# Mutating a nanobody against a DUF1499 domain-containing protein

The target was a DUF1499 domain-containing protein from Thermoactinomycetaceae: MSGMKRFFSGITETGEHAAETDLKTHYYRARAAEAGERLLQLPKQNPSFKLIHYDQERGEVMFEYKNALGLTHDIVVTIFSITPIRSAVDIHAAIRGRIFDFGWNRKIVRLIYAHLNQTLTTESGA

The starting nanobody, numbered sequentially rather than by an antibody scheme, was: QVQLQESGGGLVQAGDSLRLSCAASGRTFNIWLMGWFRQAPGKEREFVAASAYGTDVADSVKGRFTISRNNAKNTVYLQMNSLKPEDTAVYYCVAVVRDSDDDDDLADLEAYWGQGTQVTVSS

Predicted complex (target, then binder):
């Protein structure tokens, strides 16, 4: 039921209650500023990402992602300070002007988390 | 590598129908998405329709164009009804594949394009 509704939406969001593990909120042993700095390096490793804005006070990093068809996805990565040394990261990805993302939003989310998982220490959410 | 062969274009009158076909050959196992773009003279290439886990059709042709796919033949079709002069363009088939020897959900996707087929709609 919930997964079918996402096929008819151009939006993918992560969260604590996501059905798929890949779309659950990820946690890191890192200050929010450190997580933000790691995200700023993502376009260097994957040029399909373009950094649009980093709002350090709000903990928001905004990207555009240009897929293989030349279509644009708008991405907001939100970093929450859980403790001074622990952060949570959520991702919102939306294909611009479309109802269907053809599964690309999920791949984008997985690419962002893979980058963070390679550059920060992961922690469980519980 | 994937090669794409479009067919079905031509000259028609406004209100007519056409059906475009695009057959994929080569390493077709990894094809994730097939679809259509079009480009009118002096304009940018624009999305028309695509089929992957579902279908999507551009607003300008919604209700008039339908995409369908025959996976056994690695062929995608674009049924174009109620054609208008503004539909005049070169129509390009596209296939999106995973360009990796090892299957990896994190691998970037690669697009392959056909050479295009002309559709001309006279008033």
């Amino acid at each position: 039921m919930s997964g079918m509704k996402r096929f008819f939406s151009g939006i993918t969001e992560t969260g604590e209650h996501a059905a798929e593990t890949d779309l659950k909120t990820h946690y890191y042993r890192a200050r929010a500023a450190e997580a933000g700095e790691r995200l700023l390096q993502l376009p260097k490793q994957n040029p399909s990402f373009k950094l649009i804005h980093y709002d350090q006070e709000r903990g928001e990093v905004m990207f555009e992602y240009k897929n293989a068809l030349g279509l644009t996805h708008d991405i907001v990565v939100t970093i929450f300070s859980i403790t001074p040394i622990r952060s949570a990261v959520d991702i919102h990805a939306a294909i611009r002007g479309r109802i269907f993302d053809f599964g690309w939003n999920r791949k984008i989310v997985r690419l962002i988390y893979a980058h963070l998982n390679q550059t920060l220490t992961t922690e469980s959410g519980a | 590598q994937v090669q794409l062969q479009e067919s079905g274009g031509g000259l028609v009158q406004a209100g007519d129908s056409l059906r475009l076909s695009c057959a994929a050959s080569g390493r077709t196992f990894n094809i994730w998405l097939m679809g259509w773009f079009r480009q009118a003279p002096g304009k940018e290439r624009e999305f028309v329709a695509a089929s992957a886990y579902g279908t999507d059709v551009a607003d300008s042709v919604k209700g008039r164009f339908t995409i369908s796919r025959n996976n056994a033949k690695n062929t995608v079709y674009l049924q174009m009804n109620s054609l208008k002069p503004e539909d005049t363009a070169v129509y390009y088939c596209v296939a999106v594949v995973r360009d990796s020897d090892d299957d990896d959900d994190l691998a970037d996707l690669e697009a392959y394009w056909g050479q295009g087929t002309q559709v001309t709609v006279s008033s």

Nothing was measured in the lab; all structures and effects on binding were a model's predictions.

Variant 1. With aspartate in place of Leu109 in CDR3, the nanobody was predicted to bind more tightly. Leucine had rested against the target's Trp104 and Lys107. Aspartate kept the tryptophan contact, added a hydrogen bond to it and formed a salt bridge with the lysine, apparently satisfying polar groups that leucine could not. Elsewhere, binder Leu33 reached Trp104, and binder Asp56 and Val57 engaged target Arg98. This variant became the baseline.

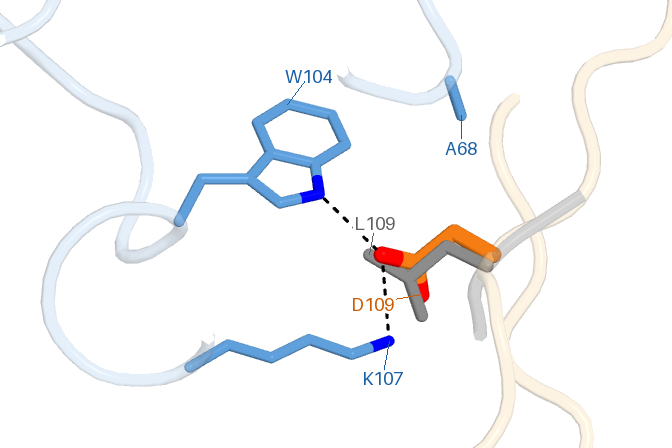
Aspartate in place of Leu109 near target Ala68, Trp104 and Lys107, with the old side chain gray, the new one orange and target residues blue. The close-ups each come from a single predicted structure, whose polar contacts are dashed; the text counts only contacts that most of the models share.

Variant 2. The model suggested that valine in place of Thr55 in CDR2, with isoleucine in place of Leu106 in CDR3, left affinity far below the baseline. Position 55 only grazed target Phe100 either way. Leu106 had lain against Arg110 and Leu111 on a target helix, whereas isoleucine met Leu111 and Ala114. Losing Arg110 may have mattered, though the valine could have shared the blame.

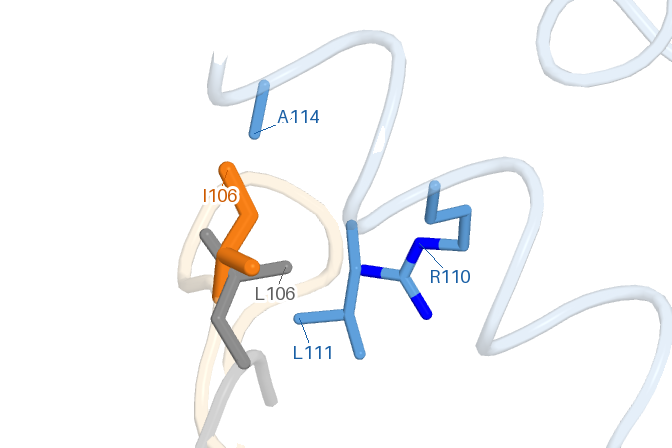
Isoleucine in place of Leu106, with target Arg110, Leu111 and Ala114.

Variant 3. With isoleucine in place of Leu106 alone, affinity was expected to decrease. Firm contact with target Arg110 and Leu111 gave way to glancing touches on Leu111, Ala114 and Gln118. Isoleucine is about as hydrophobic as leucine but branches closer to the backbone, so shape seemed to matter against this helix.

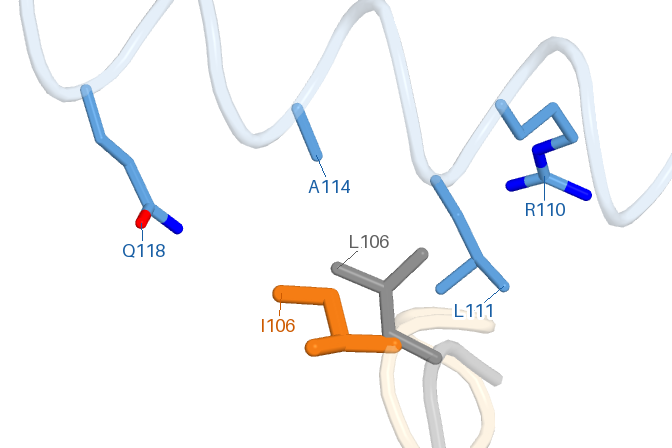
Isoleucine in place of Leu106, with target Arg110, Leu111, Ala114 and Gln118.

Variant 4. Glutamine in place of the binder's Arg98, in CDR3, impaired predicted binding. The arginine had sat close to target Lys107, and glutamine removed that pairing of positive charges while just brushing the lysine. However, binder Asp109 lost its hydrogen bond to target Trp104, and binder Leu106 came off target Leu111. Those losses may have outweighed both the charge relief and new hydrogen bonds from binder Asp108 to target Asn46 and Ser48.

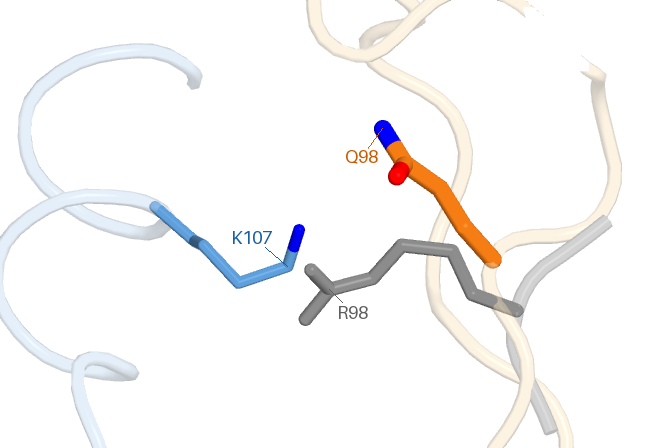
Glutamine in place of binder Arg98, with target Lys107.

Variant 5. With phenylalanine in place of both Trp32 and Leu33 in CDR1, and asparagine in place of Asp108 in CDR3, the nanobody was predicted to bind less tightly. Trp32 had pressed against target Phe102 and Trp104, which the smaller ring hardly reached. Position 33 kept target Leu69 and Phe102 but lost Trp104. Asn108 hydrogen-bonded to target Ser48 and Tyr65, seemingly too little to offset the thinner aromatic packing, although the three effects could not be separated.

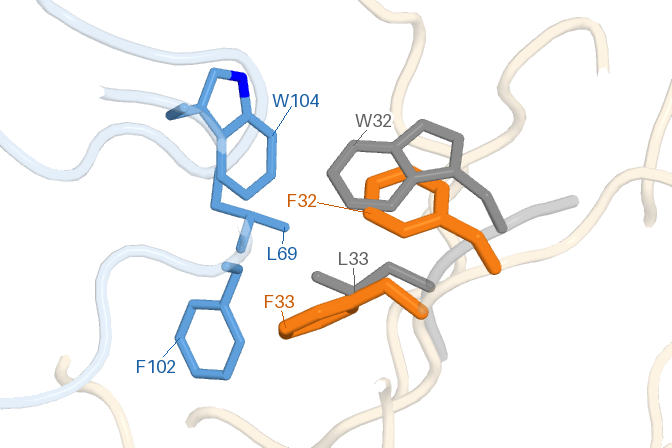
Phenylalanines in place of Trp32 and Leu33, with target Leu69, Phe102 and Trp104.

Variant 6. The model suggested that phenylalanine in place of Leu33, proline in place of Leu106 and glycine in place of Ala107 left affinity far lower. The original residues had touched the target's Leu69, Phe102 and Trp104, along with helix residues Lys107, Arg110 and Leu111. The variant could not be placed reliably on the target, so there were no new contacts to interpret. A rigid proline beside a flexible glycine might have reshaped CDR3.

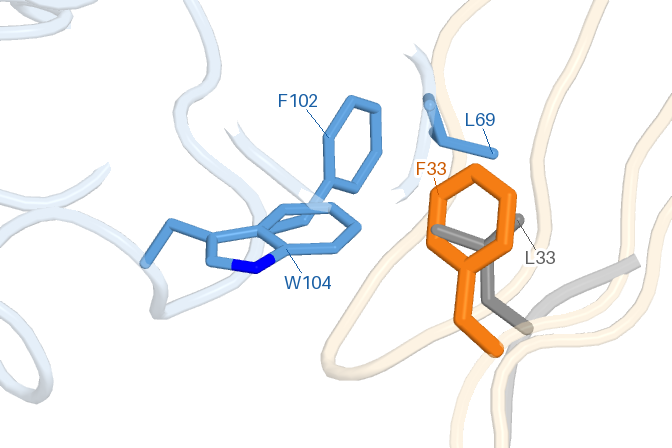
Phenylalanine in place of Leu33, with target Leu69, Phe102 and Trp104.

Variant 7. With lysine in place of the binder's Arg98, affinity was expected to fall. Lysine preserved the positive charge but, unlike the arginine beside target Lys107, had no consistent neighbor on the target. As with glutamine, the hydrogen bond from binder Asp109 to target Trp104 disappeared. Arginine's particular shape and bonding may therefore have helped to organize CDR3.

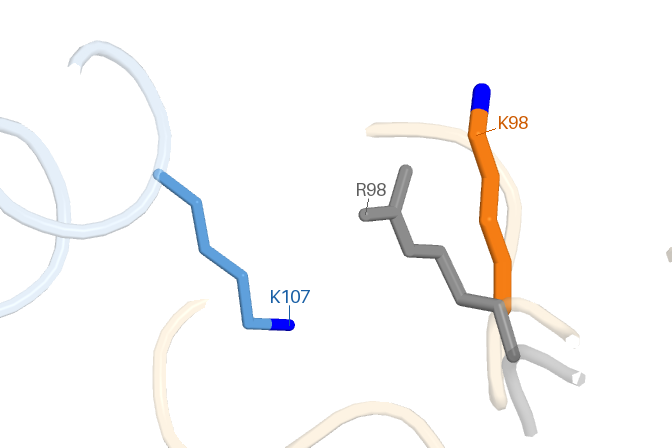
Lysine in place of binder Arg98, with target Lys107.

Variant 8. Glutamate in place of Asp105 in CDR3 made essentially no difference to predicted binding. Aspartate had made no lasting contact in the baseline, while the longer glutamate formed a salt bridge with target Arg110. The cost of shedding water and ordering flexible side chains may have cancelled the gain. The mutation was not kept.

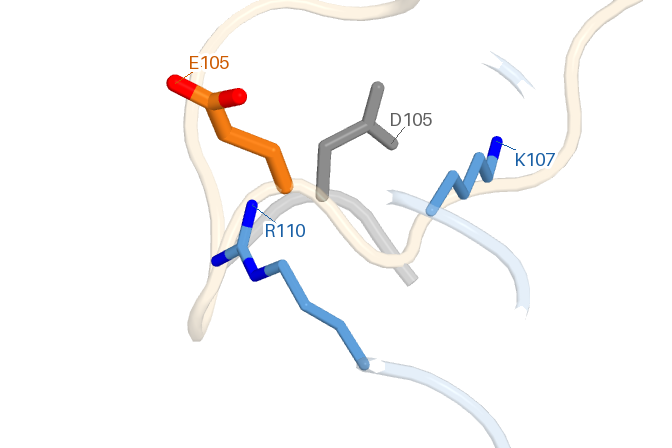
Glutamate in place of Asp105, with target Lys107 and Arg110.

Variant 9. With methionine in place of Leu33, the nanobody was predicted to bind far less tightly. Leucine had contacted target Leu69, Phe102 and Trp104 together, but methionine retained only Leu69. Its slender, flexible chain apparently filled the space beside the aromatic rings less well.

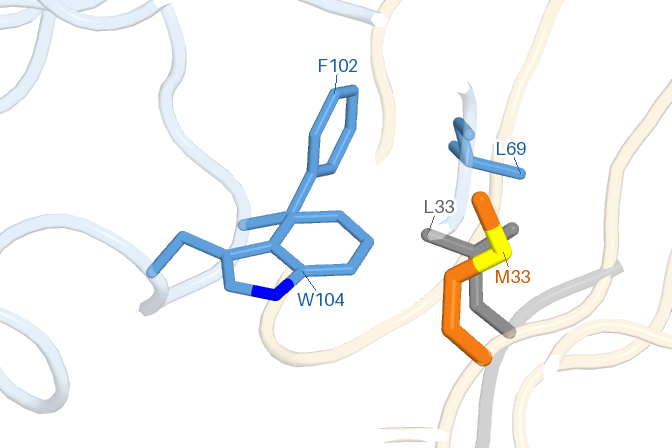
Methionine in place of Leu33, with target Leu69, Phe102 and Trp104.

Variant 10. The model suggested that threonine in place of Tyr53 in CDR2 left affinity about where it was. Tyrosine had leaned on target Phe7, and the shorter threonine found no regular partner. That aromatic contact seemed to contribute little, and the baseline stayed unchanged.

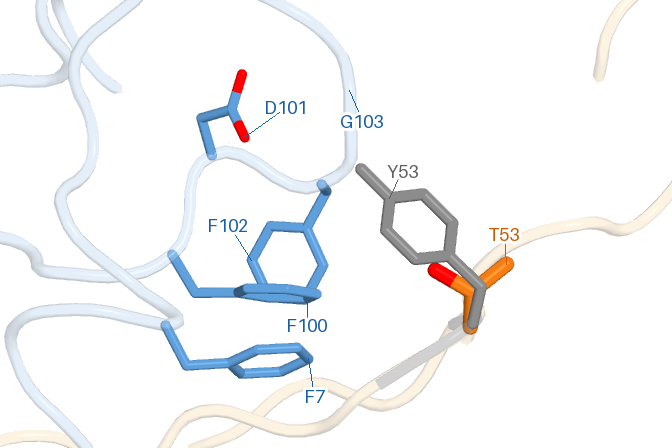
Threonine in place of Tyr53, with target Phe7 and the stretch from Phe100 to Gly103.

Variant 11. With phenylalanine in place of Leu33 and aspartate in place of Ala107 in CDR3, affinity was expected to stay roughly level. This time Phe33 preserved leucine's contacts with target Leu69, Phe102 and Trp104. Binder position 107 traded a backbone hydrogen bond with target Lys107 for hydrogen bonds to Asn46, Ser48 and Tyr65, plus nearby packing. Meanwhile, binder Val57 lost target Arg98 and binder Leu106 lost target Leu111. Gains and losses plausibly balanced, and neither mutation was carried forward.

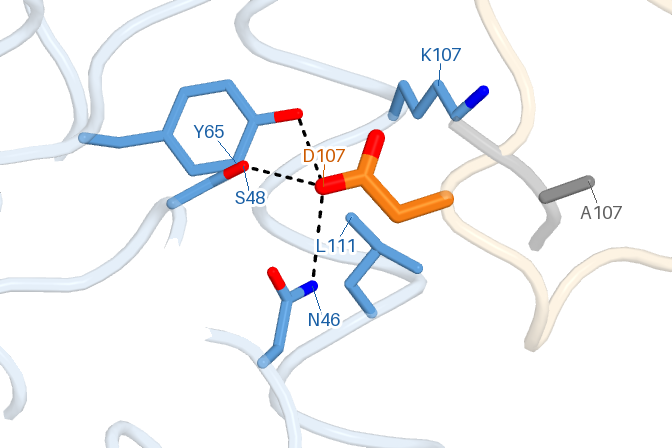
Aspartate in place of Ala107, with target Asn46, Ser48, Tyr65, Lys107 and Leu111.

Variant 12. Aspartate in place of Thr55, tryptophan in place of Asp56 and glycine in place of Ala107 together improved predicted binding. In CDR2, Asp55 made no persistent contact, while position 56 gave up its salt bridge with target Arg98 and set a broad ring against the target's Phe100 and Phe102. Gly107 retained the backbone hydrogen bond to target Lys107. The nanobody also shifted, losing other contacts with target Arg98 as its Asp105 paired with target Arg106 and Arg110. Tryptophan plausibly suited the aromatic loop better than aspartate had, but it was not tested alone. All three mutations entered the baseline.

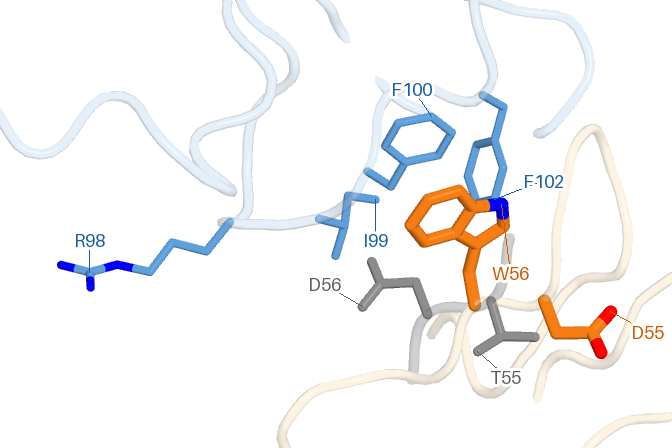
Aspartate in place of Thr55 and tryptophan in place of Asp56, with target Arg98, Ile99, Phe100 and Phe102.

Variant 13. With arginine in place of Gly54 in CDR2, the nanobody was predicted to bind more tightly. Glycine had made no stable contact, arginine merely skimmed target Phe7, and binder Asp105 lost its salt bridges to target Arg106 and Arg110. The contacts did not explain the gain, but Arg54 joined the baseline.

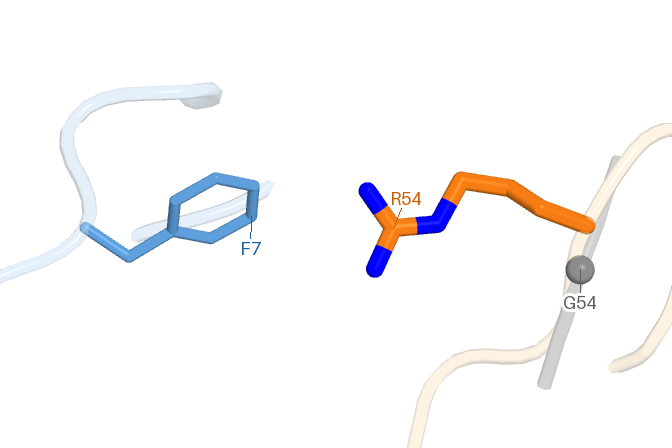
Arginine in place of Gly54, with target Phe7.

Variant 14. The model suggested that histidine in place of Asp59 in CDR2, with asparagine in place of Asp108, left affinity higher than before. Position 59 lost a faint touch on target Ile99, and position 108 remained at the fringe of target Lys107. Removing two negative charges that lacked firm partners may have helped, though the contacts offered no clear explanation. Both mutations were carried forward.

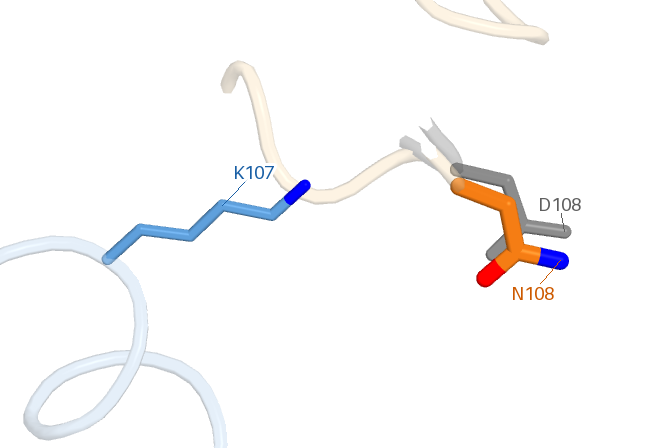
Asparagine in place of Asp108, with target Lys107.

Variant 15. With threonine in place of both Val96 and Asp105, and lysine in place of Asp109, all in CDR3, affinity was expected to drop sharply. Position 96 kept target Leu69 but lost Trp104, while Thr105 settled against target Lys107. Lys109 only brushed target Ala68, abandoning aspartate's bonds to Trp104 and Lys107. The nanobody shifted and shed hydrophobic contacts made by its Trp32, Phe37 and Phe47. Reversing the charge beside a target lysine was a likely contributor, though not an isolated one.

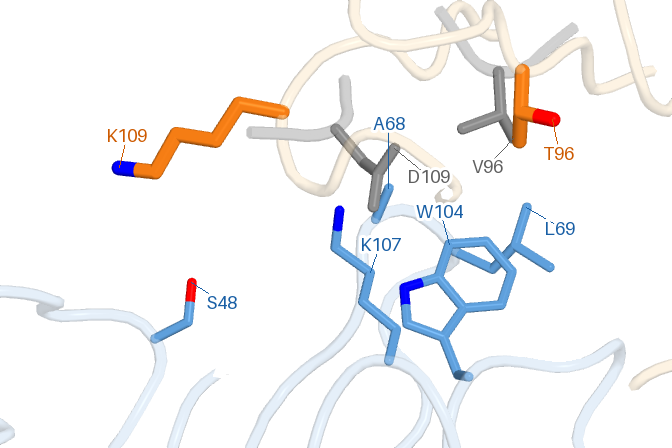
Threonine in place of Val96 and lysine in place of Asp109, with target Ser48, Ala68, Leu69, Trp104 and Lys107.

Variant 16. Threonine in place of Tyr53, proline in place of Asp104 and asparagine in place of Asp105 greatly impaired predicted binding. Position 53 lost its contact with target Gly103. In CDR3, Asp104 had made a backbone hydrogen bond to target Arg110, whereas proline lay against Ala114, His115 and Gln118, and Asn105 scarcely reached target Gln45. As the nanobody moved, its Leu106 left target Arg110 and Leu111, and its Phe47 left target Ile99. The proline's new contacts apparently could not replace that grip.

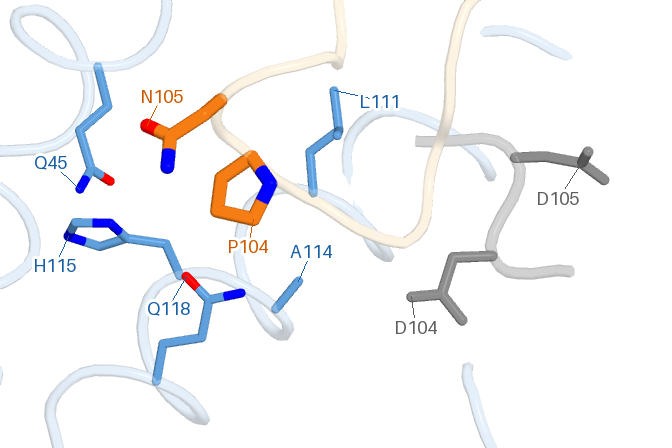
Proline in place of Asp104 and asparagine in place of Asp105, with the old binder laid onto the new pose beside target Gln45, Leu111, Ala114, His115 and Gln118.

Variant 17. With threonine in place of Asp109, the nanobody was predicted to bind much less tightly. The hydrogen bond to target Trp104 and the salt bridge with Lys107 vanished, leaving only light contact with those residues and Ala68. Binder Phe37 and Arg98 also lost their packing against target Leu69 and Lys107, respectively. Being small and polar seemed insufficient here, which pointed to the negatively charged carboxylate as the useful feature.

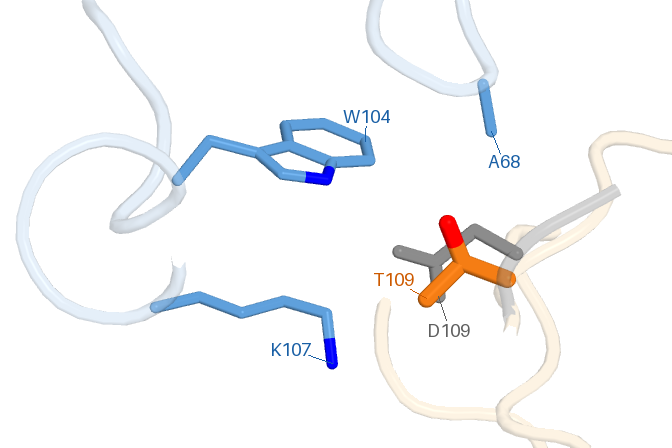
Threonine in place of Asp109, with target Ala68, Trp104 and Lys107.

Variant 18. Isoleucine in place of Val94, phenylalanine in place of Leu106 and serine in place of Ala111 severely impaired predicted binding. Within CDR3, Val94 had contacted target Leu69, Leu106 had contacted target Arg110 and Leu111, and Ala111 had contacted target Ala68. Each replacement was larger and might have crowded the interface, but the model found no dependable arrangement of the complex, so the cause remained open.

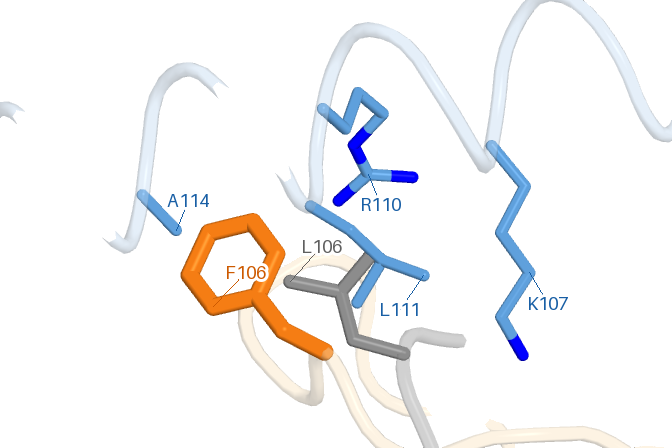
Phenylalanine in place of Leu106, with target Lys107, Arg110, Leu111 and Ala114.

The best design overall was variant 14, carrying Arg54, Asp55, Trp56, His59, Gly107, Asn108 and Asp109. It was predicted to bind far better than the starting nanobody, and its interface was modelled with confidence.

Its sequence was: QVQLQESGGGLVQAGDSLRLSCAASGRTFNIWLMGWFRQAPGKEREFVAASAYRDWVAHSVKGRFTISRNNAKNTVYLQMNSLKPEDTAVYYCVAVVRDSDDDDDLGNDEAYWGQGTQVTVSS

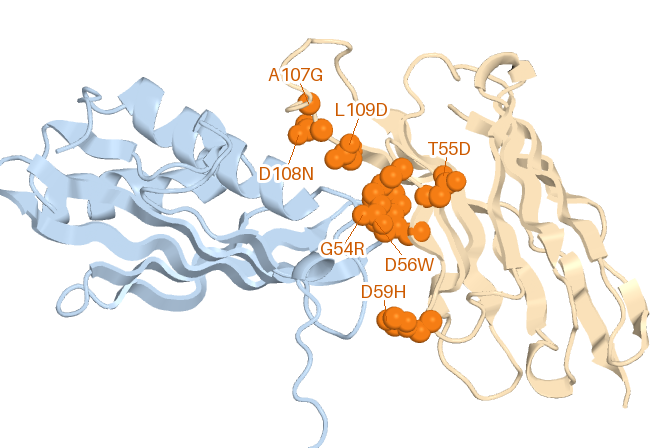
The whole final complex, with the target pale blue, the binder pale orange and side chains that differ from the start as orange spheres.

Along the target's helix, the predictions favored aspartate at binder position 109, where it could bond to both Trp104 and Lys107. Leucine and threonine fared worse there, as did a combination containing lysine. They also favored leucine at position 106 against target Arg110 and Leu111, flanked by backbone hydrogen bonds from binder Asp104 and Gly107. Arginine was preferred at binder position 98 despite the like charge nearby.

On the target's loops, the predictions favored hydrophobic coverage. Binder Phe37, Val94, Val96 and Trp113 gathered around target Leu69, with binder Ala111 against target Ala68. Binder Leu33, Phe47, Ala50 and Trp56 covered the patch formed by target Ile99, Phe100 and Phe102, while binder Tyr53 and Trp32 met target Gly103 and Trp104. At the margins, Arg54 and the pairing of His59 with Asn108 were favored for less evident reasons.

The predictions argued against methionine at binder position 33, isoleucine at 106, and mutations that disturbed the bonds of Asp109. Extra salt bridges or hydrogen bonds at the edge did not reliably raise computed affinity, especially when they came at the expense of central packing.